# Shaping an antibody interface against a DUF86 protein

The target is a bacterial DUF86 domain-containing protein, shown as a sequence that may be just one domain of it. The site is a mostly helical surface that mixes hydrophobic patches with charged side chains.

Target sequence: MQRDDSLLLDMLQAARQIREYTAGLQEADFLKSRRDQDAVLLQFTVLGEMAKRVSPEFRNTHPKIPWRKIMGFRNVVVHDYFQVDVHRGWKIASRDIPELIKALEPLVPPESLV

Starting antibody Fv: VH: QVQLVQSGAEVKKPGSSVKVSCKASGGSLSKQGVSWVRQAPGQGLEWMGWIFRFVDYTNYAQKFQGRVIITADESSNTAYMELNSLKSEDTAVYYCAKGADNPYGKYGNFFLLGFEIWGQGTMVTVSS VL: DIVLTQTPLSLPVSLGDQASISCRSSQSLVDSSGNNYLHWYLQKPGQSPKLLIYKASNRASGVPDRFSGSGSGTDFTLKISRVEAEDLGVYFCSQSLSLFDLTFGAGTKLELK

Computed backbone of the complex, before any changes:
Amino acid sequence: MQRDDSLLLDMLQAARQIREYTAGLQEADFLKSRRDQDAVLLQFTVLGEMAKRVSPEFRNTHPKIPWRKIMGFRNVVVHDYFQVDVHRGWKIASRDIPELIKALEPLVPPESLV
Amino acid sequence: QVQLVQSGAEVKKPGSSVKVSCKASGGSLSKQGVSWVRQAPGQGLEWMGWIFRFVDYTNYAQKFQGRVIITADESSNTAYMELNSLKSEDTAVYYCAKGADNPYGKYGNFFLLGFEIWGQGTMVTVSS
Amino acid sequence: DIVLTQTPLSLPVSLGDQASISCRSSQSLVDSSGNNYLHWYLQKPGQSPKLLIYKASNRASGVPDRFSGSGSGTDFTLKISRVEAEDLGVYFCSQSLSLFDLTFGAGTKLELK
């Protein structure tokens, strides 16, 4: 069973990867790029699965992190991939992911940053 | 380093099914995507589908949809490909393959970087 | 499906020759960041394919620098500056633009003339 601090580092890495994949893009670039959509959506599934595995106790004591939104979007991508609203995916990637990174960074142990 | 070892060659009759295994060592198969690729004798390569077991996500090439089932078992670190309703045209070497460990940590978009790690292949012969 | 067309299908060479293999895609393989999702493999008789070049121009680990890849969008080239006996076999291009449409070229056989 993976510990909460290891899961938080993995969440931070997935969030940073989404930021990297969307860096320098405008929404129009993302909406026309199947490759960027697939890359970002797959990382959302990783992010959401890790959030799901974080202990309920930890999630309840850290409400600044939008646990339900993260886990919910993962479920949409995994189960309804072809119905995924890529516009919503862009909004989460461009608006919510930077805030999630800021919330996660102070929670990650120093040895886990290497 | 990750190694992929596949089950042995099989001879099958038309209409039957085959299930090929692919066991990984030196890394977790469930945290990386695994693809299956086949090659008929003297022919090129044909991607069949992949599984990303960590998130329970499986995709199949349209040609194989409905006949192929790709699964993975985390406890044995083994992926499986089952092909049903076999025909003589399914005679081929079947490979499992995965991308390199990616720079994005333990989990990533490994299919976008090509397949660096391949199993040794499993010959499946379909003849009456 | 994205179709990859390789030319030539057979390339007879002498050892020490330069060799050049073309791969053309029915659709652009470049993303908005300039990355091209086109890869090259070598398959020797009786062996699994071996990745040579990923993302058009990046050599995989352990691949000699006599192999180079170039191209963008729809037109790609693999070059071998000085062919050695270990380079003989079938070369495949492959694209990985999408989770649902991974395809391979038909192959180019590099063989002694």

Numbering is sequential along each chain. Antibody residues are marked VH or VL, and unmarked residues belong to the target. All structures are computed, and every statement about binding is a prediction from the modelled interface, not a measurement. Each design is built on, and compared with, the best so far, called the working design.

## The edge at Arg34, Arg35 and Asp38

The first replacement is VL Y37Q. In the starting design, VL Tyr37 lies against Arg35 and hydrogen-bonds to it. The new design is predicted to bind far worse and is dropped. No reliable pose emerges, so its contacts are unknown. Glutamine can still form hydrogen bonds, which suggests that the missing ring matters.

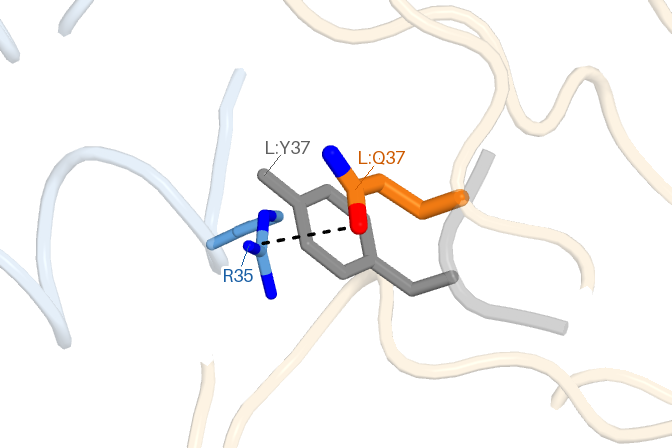
VL Y37Q beside Arg35, with the old side chain in gray, the new one in orange and the target in blue. Only one of the repeated predictions is pictured each time, with dashes for its possible hydrogen bonds; the discussion ignores those that don't recur across predictions.

VL S98D changes a serine that touches Arg34 and hydrogen-bonds to Asp38. This design underperforms by a wide margin in silico and is discarded. Again the model cannot place the antibody with confidence. An aspartate might suit Arg34, but it probably brings negative charge too close to Asp38.

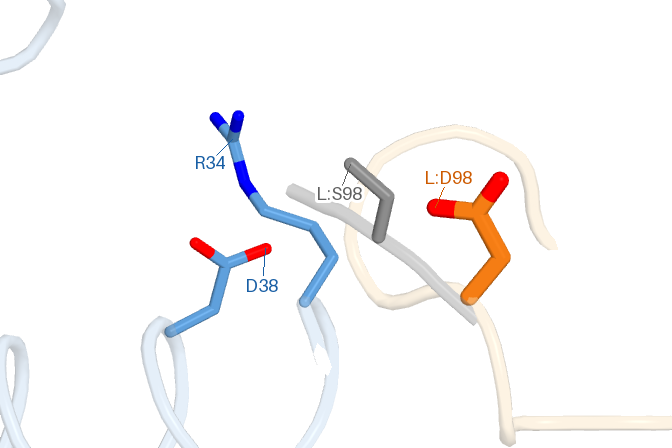
VL S98D with Arg34 and Asp38.

Next comes VH F54K + VH Y57L + VL S98K. VH Phe54 covers Val46, Glu49, Met50 and Arg53, VH Tyr57 rests on Tyr81, and VL Ser98 meets Arg34 and Asp38. Predicted binding is much worse, and the starting design stays. With no dependable pose, the cause is uncertain: removing two aromatic rings and placing lysine near Arg34 could each contribute.

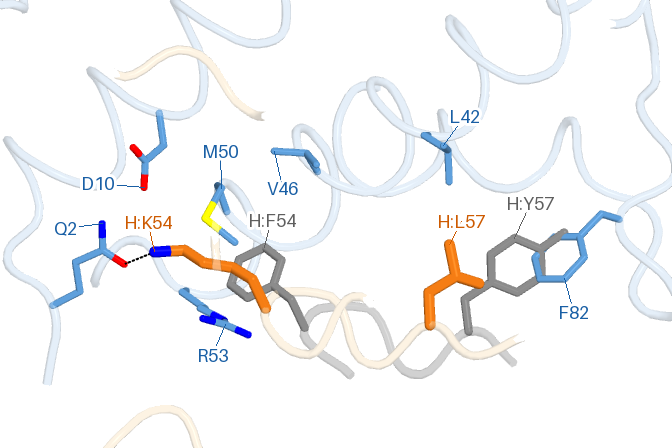
VH F54K + VH Y57L among target residues including Leu42, Val46, Met50 and Arg53.

## CDR-H3 and CDR-L3 around Arg35, with CDR-H2

In VH L112D + VL L97M, VH Leu112 starts out against Arg35, while VL Leu97 only grazes Arg35 and Asp38. The modelled interface improves, and this becomes the working design.

VH Asp112 forms a salt bridge with Arg35 and both touches and hydrogen-bonds to Tyr21. VL Met97 settles against Arg35, and VH Lys106 gains a salt bridge with Asp10, although VL Tyr37 loses its hydrogen bond. Arginine offers a charged tip and a nonpolar stem, so an acid paired with a flexible hydrophobic residue plausibly suits it. The separate contributions are unknown.

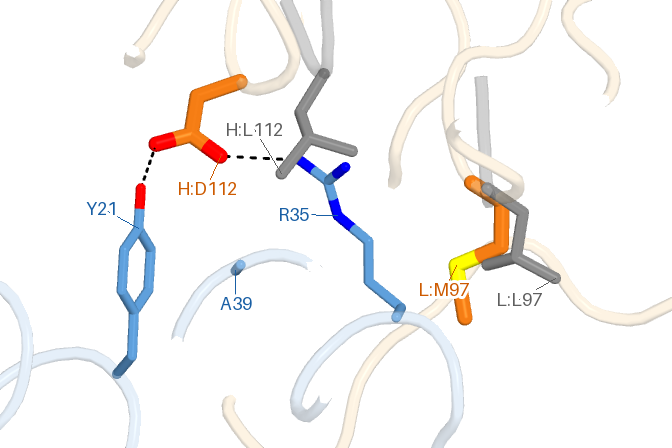
VH L112D + VL L97M with Tyr21, Arg35 and Ala39.

VH D56Q + VL M97W alters VH Asp56, which has no stable target contact, and the methionine just placed against Arg35. The pair is predicted to impair binding and is not kept. VL Trp97 still touches Arg35 and adds a backbone hydrogen bond to it, while VH Gln56 merely brushes Val78. These contacts do not explain the decline.

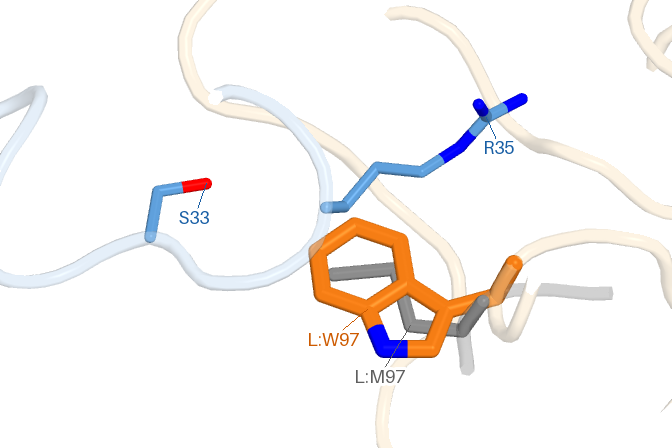
VL M97W near Ser33 and Arg35.

The following design is VH R53L + VH D56G + VL S96W. Neither VH Arg53 nor VH Asp56 holds a steady contact, and VL Ser96 hydrogen-bonds to Arg35 through its backbone. It outperforms the working design in silico, so all three replacements carry forward.

Contacts at the replaced positions are unchanged. Elsewhere, VH Tyr57 reaches Val78, and VH Asn109 touches Tyr21 and bonds to the Ala39 backbone, while some contacts with Val46, Asp10 and Tyr21 fade. The benefit may be indirect, through loop shape, and cannot be assigned to one replacement.

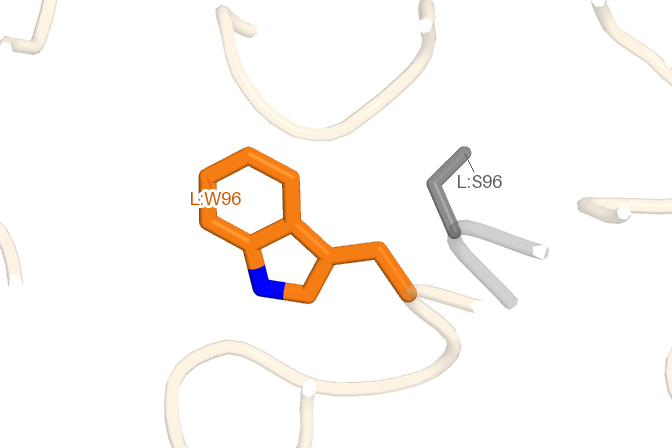
VL S96W, with no target residue near enough to be drawn.

## The Leu42 helix and its flanks

VH F52Y + VL Y37W + VL L99H spans the site. VH Phe52 sits on Leu42 and Val46, and VL Tyr37 on Arg35. VL Leu99 touches Asp38 and Tyr81, with a backbone hydrogen bond to Asp38. The modelled interface deteriorates, so the design is set aside.

The new aromatics at VH 52 and VL 37 keep the same partners, but VL His99 loses Tyr81. The pose also shifts, drawing VH Phe54 off Glu49 and Arg53 and VH Val55 off Thr45. Even similar side chains may disturb the fit when changed together.

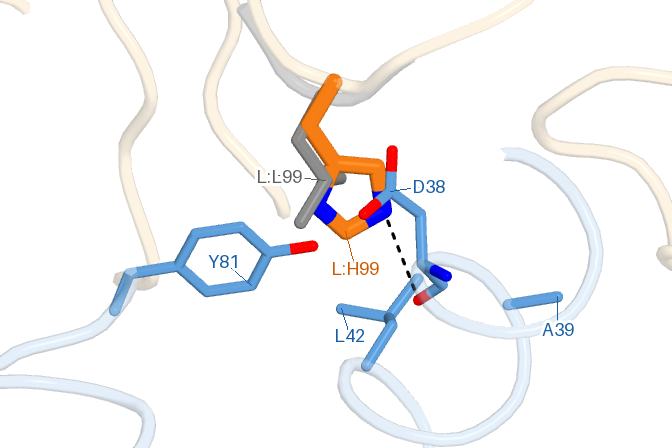
VL L99H with Asp38, Ala39, Leu42 and Tyr81.

VH Y107I + VH G108R changes neighbours in CDR-H3. At this stage VH Tyr107 has no consistent contact, and VH Gly108 only skims Gln43. Predicted binding is about the same, and the working design stands.

VH Ile107 lies on Ala39, Leu42 and Gln43, VH Arg108 forms a salt bridge with Asp36, and both backbones bond to Tyr21. However, the arginine approaches the like-charged Arg35, and VH Phe52 leaves Leu42. The gains and losses seem to cancel.

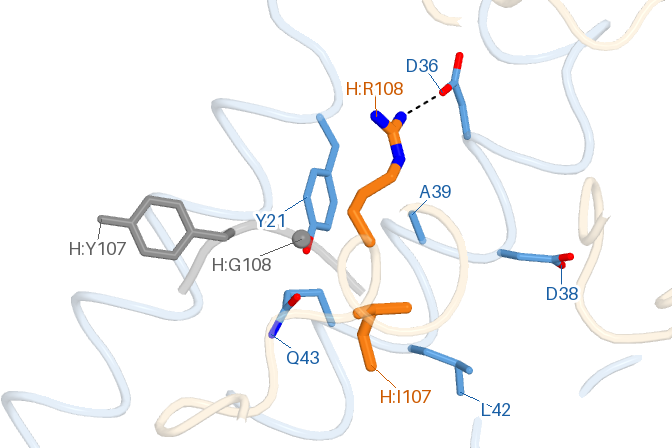
VH Y107I + VH G108R near Tyr21, Asp36, Ala39, Leu42 and Gln43, with the old binder laid onto the new pose.

VH Y107F + VL Y37D + VL L99F replaces the same unengaged VH tyrosine, the ring against Arg35, and the leucine on Asp38 and Tyr81. The result is predicted to bind far worse and is rejected.

VH Phe107 finds Val46 and Met50, VL Asp37 makes a salt bridge with Arg35, and VL Phe99 trades Tyr81 for Leu42. Meanwhile, backbone hydrogen bonds from VH Val55 to Arg74 and from VH Asn109 to Ala39 disappear. The new charge pair apparently cannot offset the lost ring and the wider rearrangement.

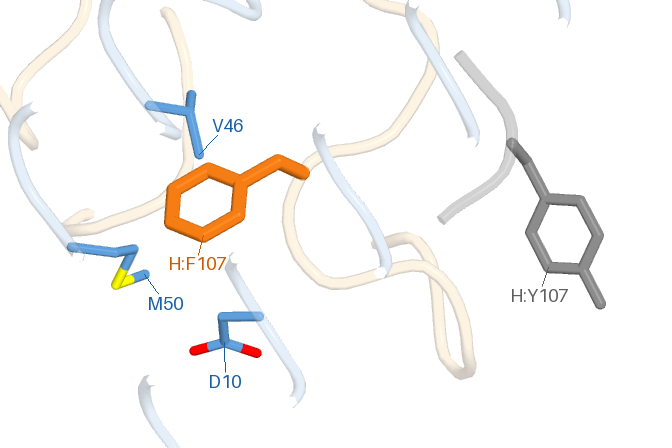
VH Y107F with Asp10, Val46 and Met50, the old binder overlaid on the new pose.

VL Y37L + VL W96S + VL L99I changes the tyrosine on Arg35, restores serine where tryptophan's backbone bonds to Arg35, and alters the leucine on Asp38 and Tyr81. It underperforms heavily in silico and goes no further.

VL Leu37 and VL Ser96 retain their contacts, but VL Ile99 leaves Asp38 and Tyr81 for Leu42. CDR-H2 also loses backbone bonds to Arg53 and Arg74. The light chain may help position the whole Fv, though no single replacement can be blamed.

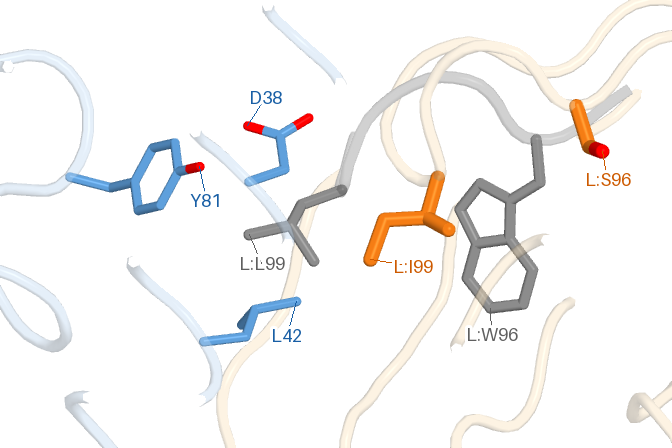
VL L99I + VL W96S with Asp38, Leu42 and Tyr81.

In VH D112F + VL L99I, the outgoing aspartate bonds to Tyr21 and Arg35, and the leucine meets Asp38 and Tyr81. This combination is predicted to bind worse and is not adopted.

Here VL Ile99 preserves the leucine's contacts. VH Phe112 rests on Arg35 and Ala39 but supplies neither polar bond, and VH Asn109 loses Ala39 and Leu42. Losing the aspartate is the likelier cause, even though VL Asp31 gains a salt bridge with Arg35.

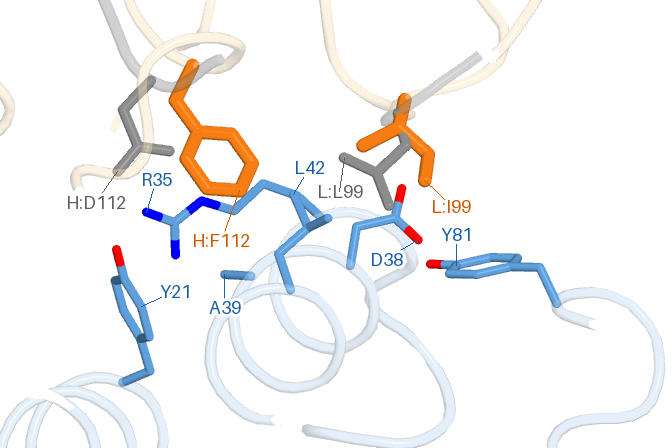
VL L99I + VH D112F with Tyr21, Arg35, Asp38, Ala39 and Tyr81.

## CDR-H2 and the surface from Asp10 to Val78

VH F54L + VH D112V + VL L99I changes those two positions along with VH Phe54, which covers Glu49, Met50 and Arg53 and bonds to Arg53 through its backbone. The modelled interface deteriorates sharply, and the working design remains.

VH Leu54 reaches only Val46 and Met50, VH Val112 hardly meets Arg35, and VL Ile99 loses Tyr81. The smaller VH side chains probably loosen both sides of the interface at once.

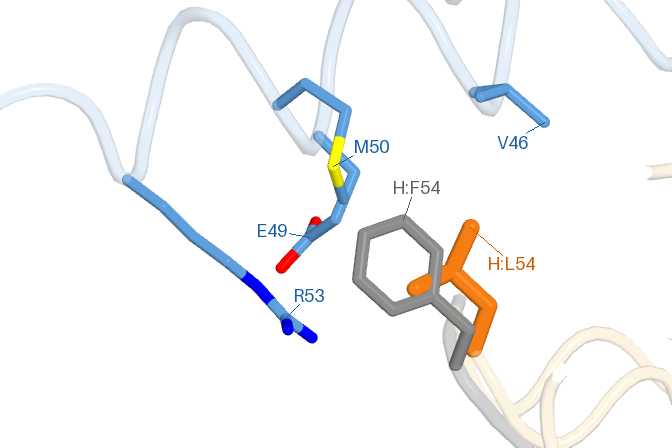
VH F54L with Val46, Glu49, Met50 and Arg53.

Next is VH V55D + VH Y57N + VL D31S. VH Val55 touches Thr45 and Glu49 and makes a backbone bond to Arg74. VH Tyr57 now spans Leu42, Thr45 and Val78 and bonds to the Val77 backbone. VL Asp31 lies against Arg35, near the like-charged Asp36. The replacements are predicted to impair binding severely and are dropped.

VL Ser31 keeps Arg35 without that repulsion, but VH Asp55 only grazes Arg74 and Val78, and VH Asn57 has no lasting contact. Short polar side chains appear ill suited to this largely nonpolar patch, especially an acid near Glu49.

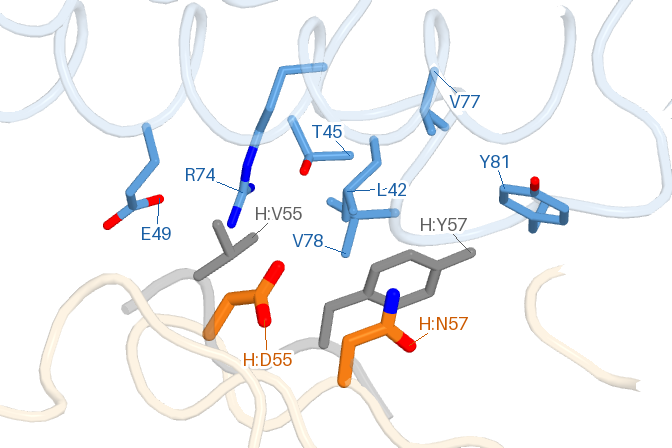
VH V55D + VH Y57N with Leu42, Thr45, Glu49, Arg74, Val77 and Val78.

VH K31H + VH F54R replaces a lysine that brushes Asp10 and the phenylalanine over Glu49, Met50 and Arg53. The design performs about equally in silico and is not carried forward. VH His31 makes no steady contact. VH Arg54 gives up the ring's packing but keeps the backbone bond to Arg53 and forms a salt bridge with Asp10, which may compensate.

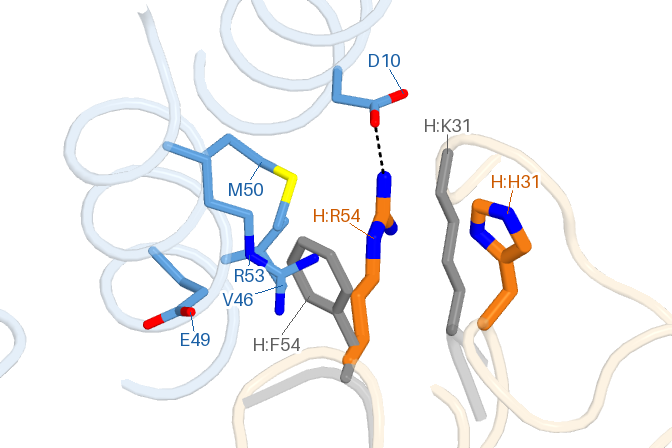
VH F54R + VH K31H with Asp10, Val46, Glu49, Met50 and Arg53.

## The rim at Gln13 and the Thr45 and Arg35 contacts

VH Y104R changes a CDR-H3 tyrosine that now makes only glancing contact with Gln13. It is predicted to improve binding and joins the working design.

VH Arg104 forms a salt bridge with Glu111. VH Gly108 gains a backbone bond to Gln43 and VL Ser32 touches Leu25, while VH Asn109 releases Tyr21 and Ala39. This lone replacement earns the credit, probably because a long, positive side chain reaches an acid that the tyrosine left unused.

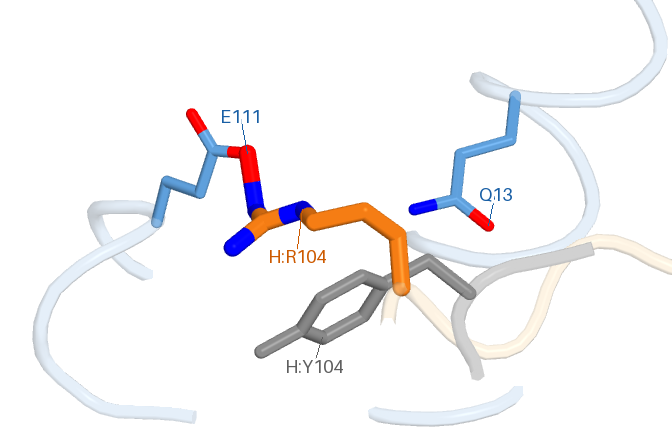
VH Y104R with Gln13 and Glu111.

VH V55T + VL M97S changes the valine that touches Thr45 and bonds to Arg74, and the methionine against Arg35. The design underperforms in silico, and neither replacement is retained.

VH Thr55 keeps the valine's contacts, but nearby VH Tyr57 loses its packing against Leu42, Thr45 and Val77. VL Ser97 exchanges packing on Arg35 for a backbone hydrogen bond. Reduced nonpolar contact at either place could account for the result.

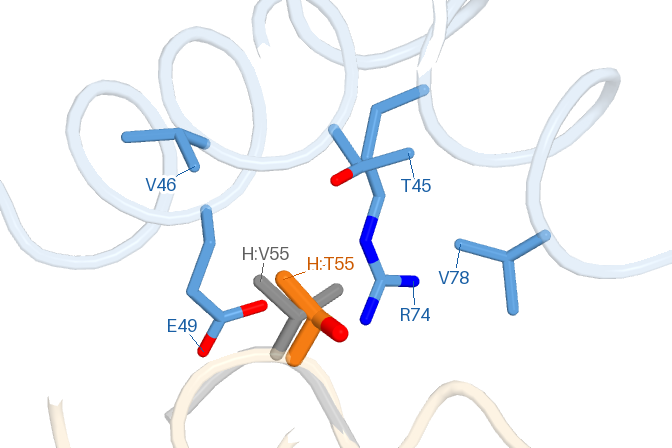
VH V55T with Thr45, Val46, Glu49, Arg74 and Val78.

## The whole interface

The best design carries VH R53L + VH D56G + VH Y104R + VH L112D + VL S96W + VL L97M. It is predicted to bind far better than the starting antibody, with a confidently modelled interface.

Final sequence: VH: QVQLVQSGAEVKKPGSSVKVSCKASGGSLSKQGVSWVRQAPGQGLEWMGWIFLFVGYTNYAQKFQGRVIITADESSNTAYMELNSLKSEDTAVYYCAKGADNPRGKYGNFFDLGFEIWGQGTMVTVSS VL: DIVLTQTPLSLPVSLGDQASISCRSSQSLVDSSGNNYLHWYLQKPGQSPKLLIYKASNRASGVPDRFSGSGSGTDFTLKISRVEAEDLGVYFCSQWMSLFDLTFGAGTKLELK

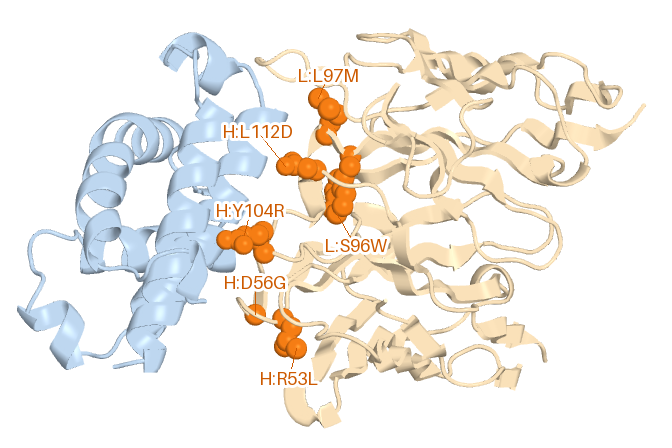
The final complex, with the target in pale blue, the binder in pale orange and the changed side chains as orange spheres.

The predictions favor surrounding Arg35 with complementary chemistry: an aspartate at VH 112 that also bonds to Tyr21, tyrosine at VL 37, and methionine at VL 97. Beside them, they favor a small neutral serine at VL 98 and leucine at VL 99, whose backbone bonds to Asp38. VL Phe100 covers Tyr81 and Phe82.

Across Leu42, Thr45, Val46, Met50 and Val78, the models prefer aromatic and nonpolar side chains, supplied by VH Phe52, Phe54, Val55 and Tyr57. Position VH 54 also appears to tolerate an arginine that reaches Asp10. At the rim, arginine at VH 104 is favored for pairing with Glu111. VH Leu53, VH Gly56 and VL Trp96 are supported only as a group.

The predictions argue against an acid at VL 98, loss of the ring at VL 37, short polar residues at VH 55 and 57, and nonpolar substitutes for VH Asp112, though the last two lessons come from combined replacements. They favor a new contact mainly when the rest of the interface stays seated.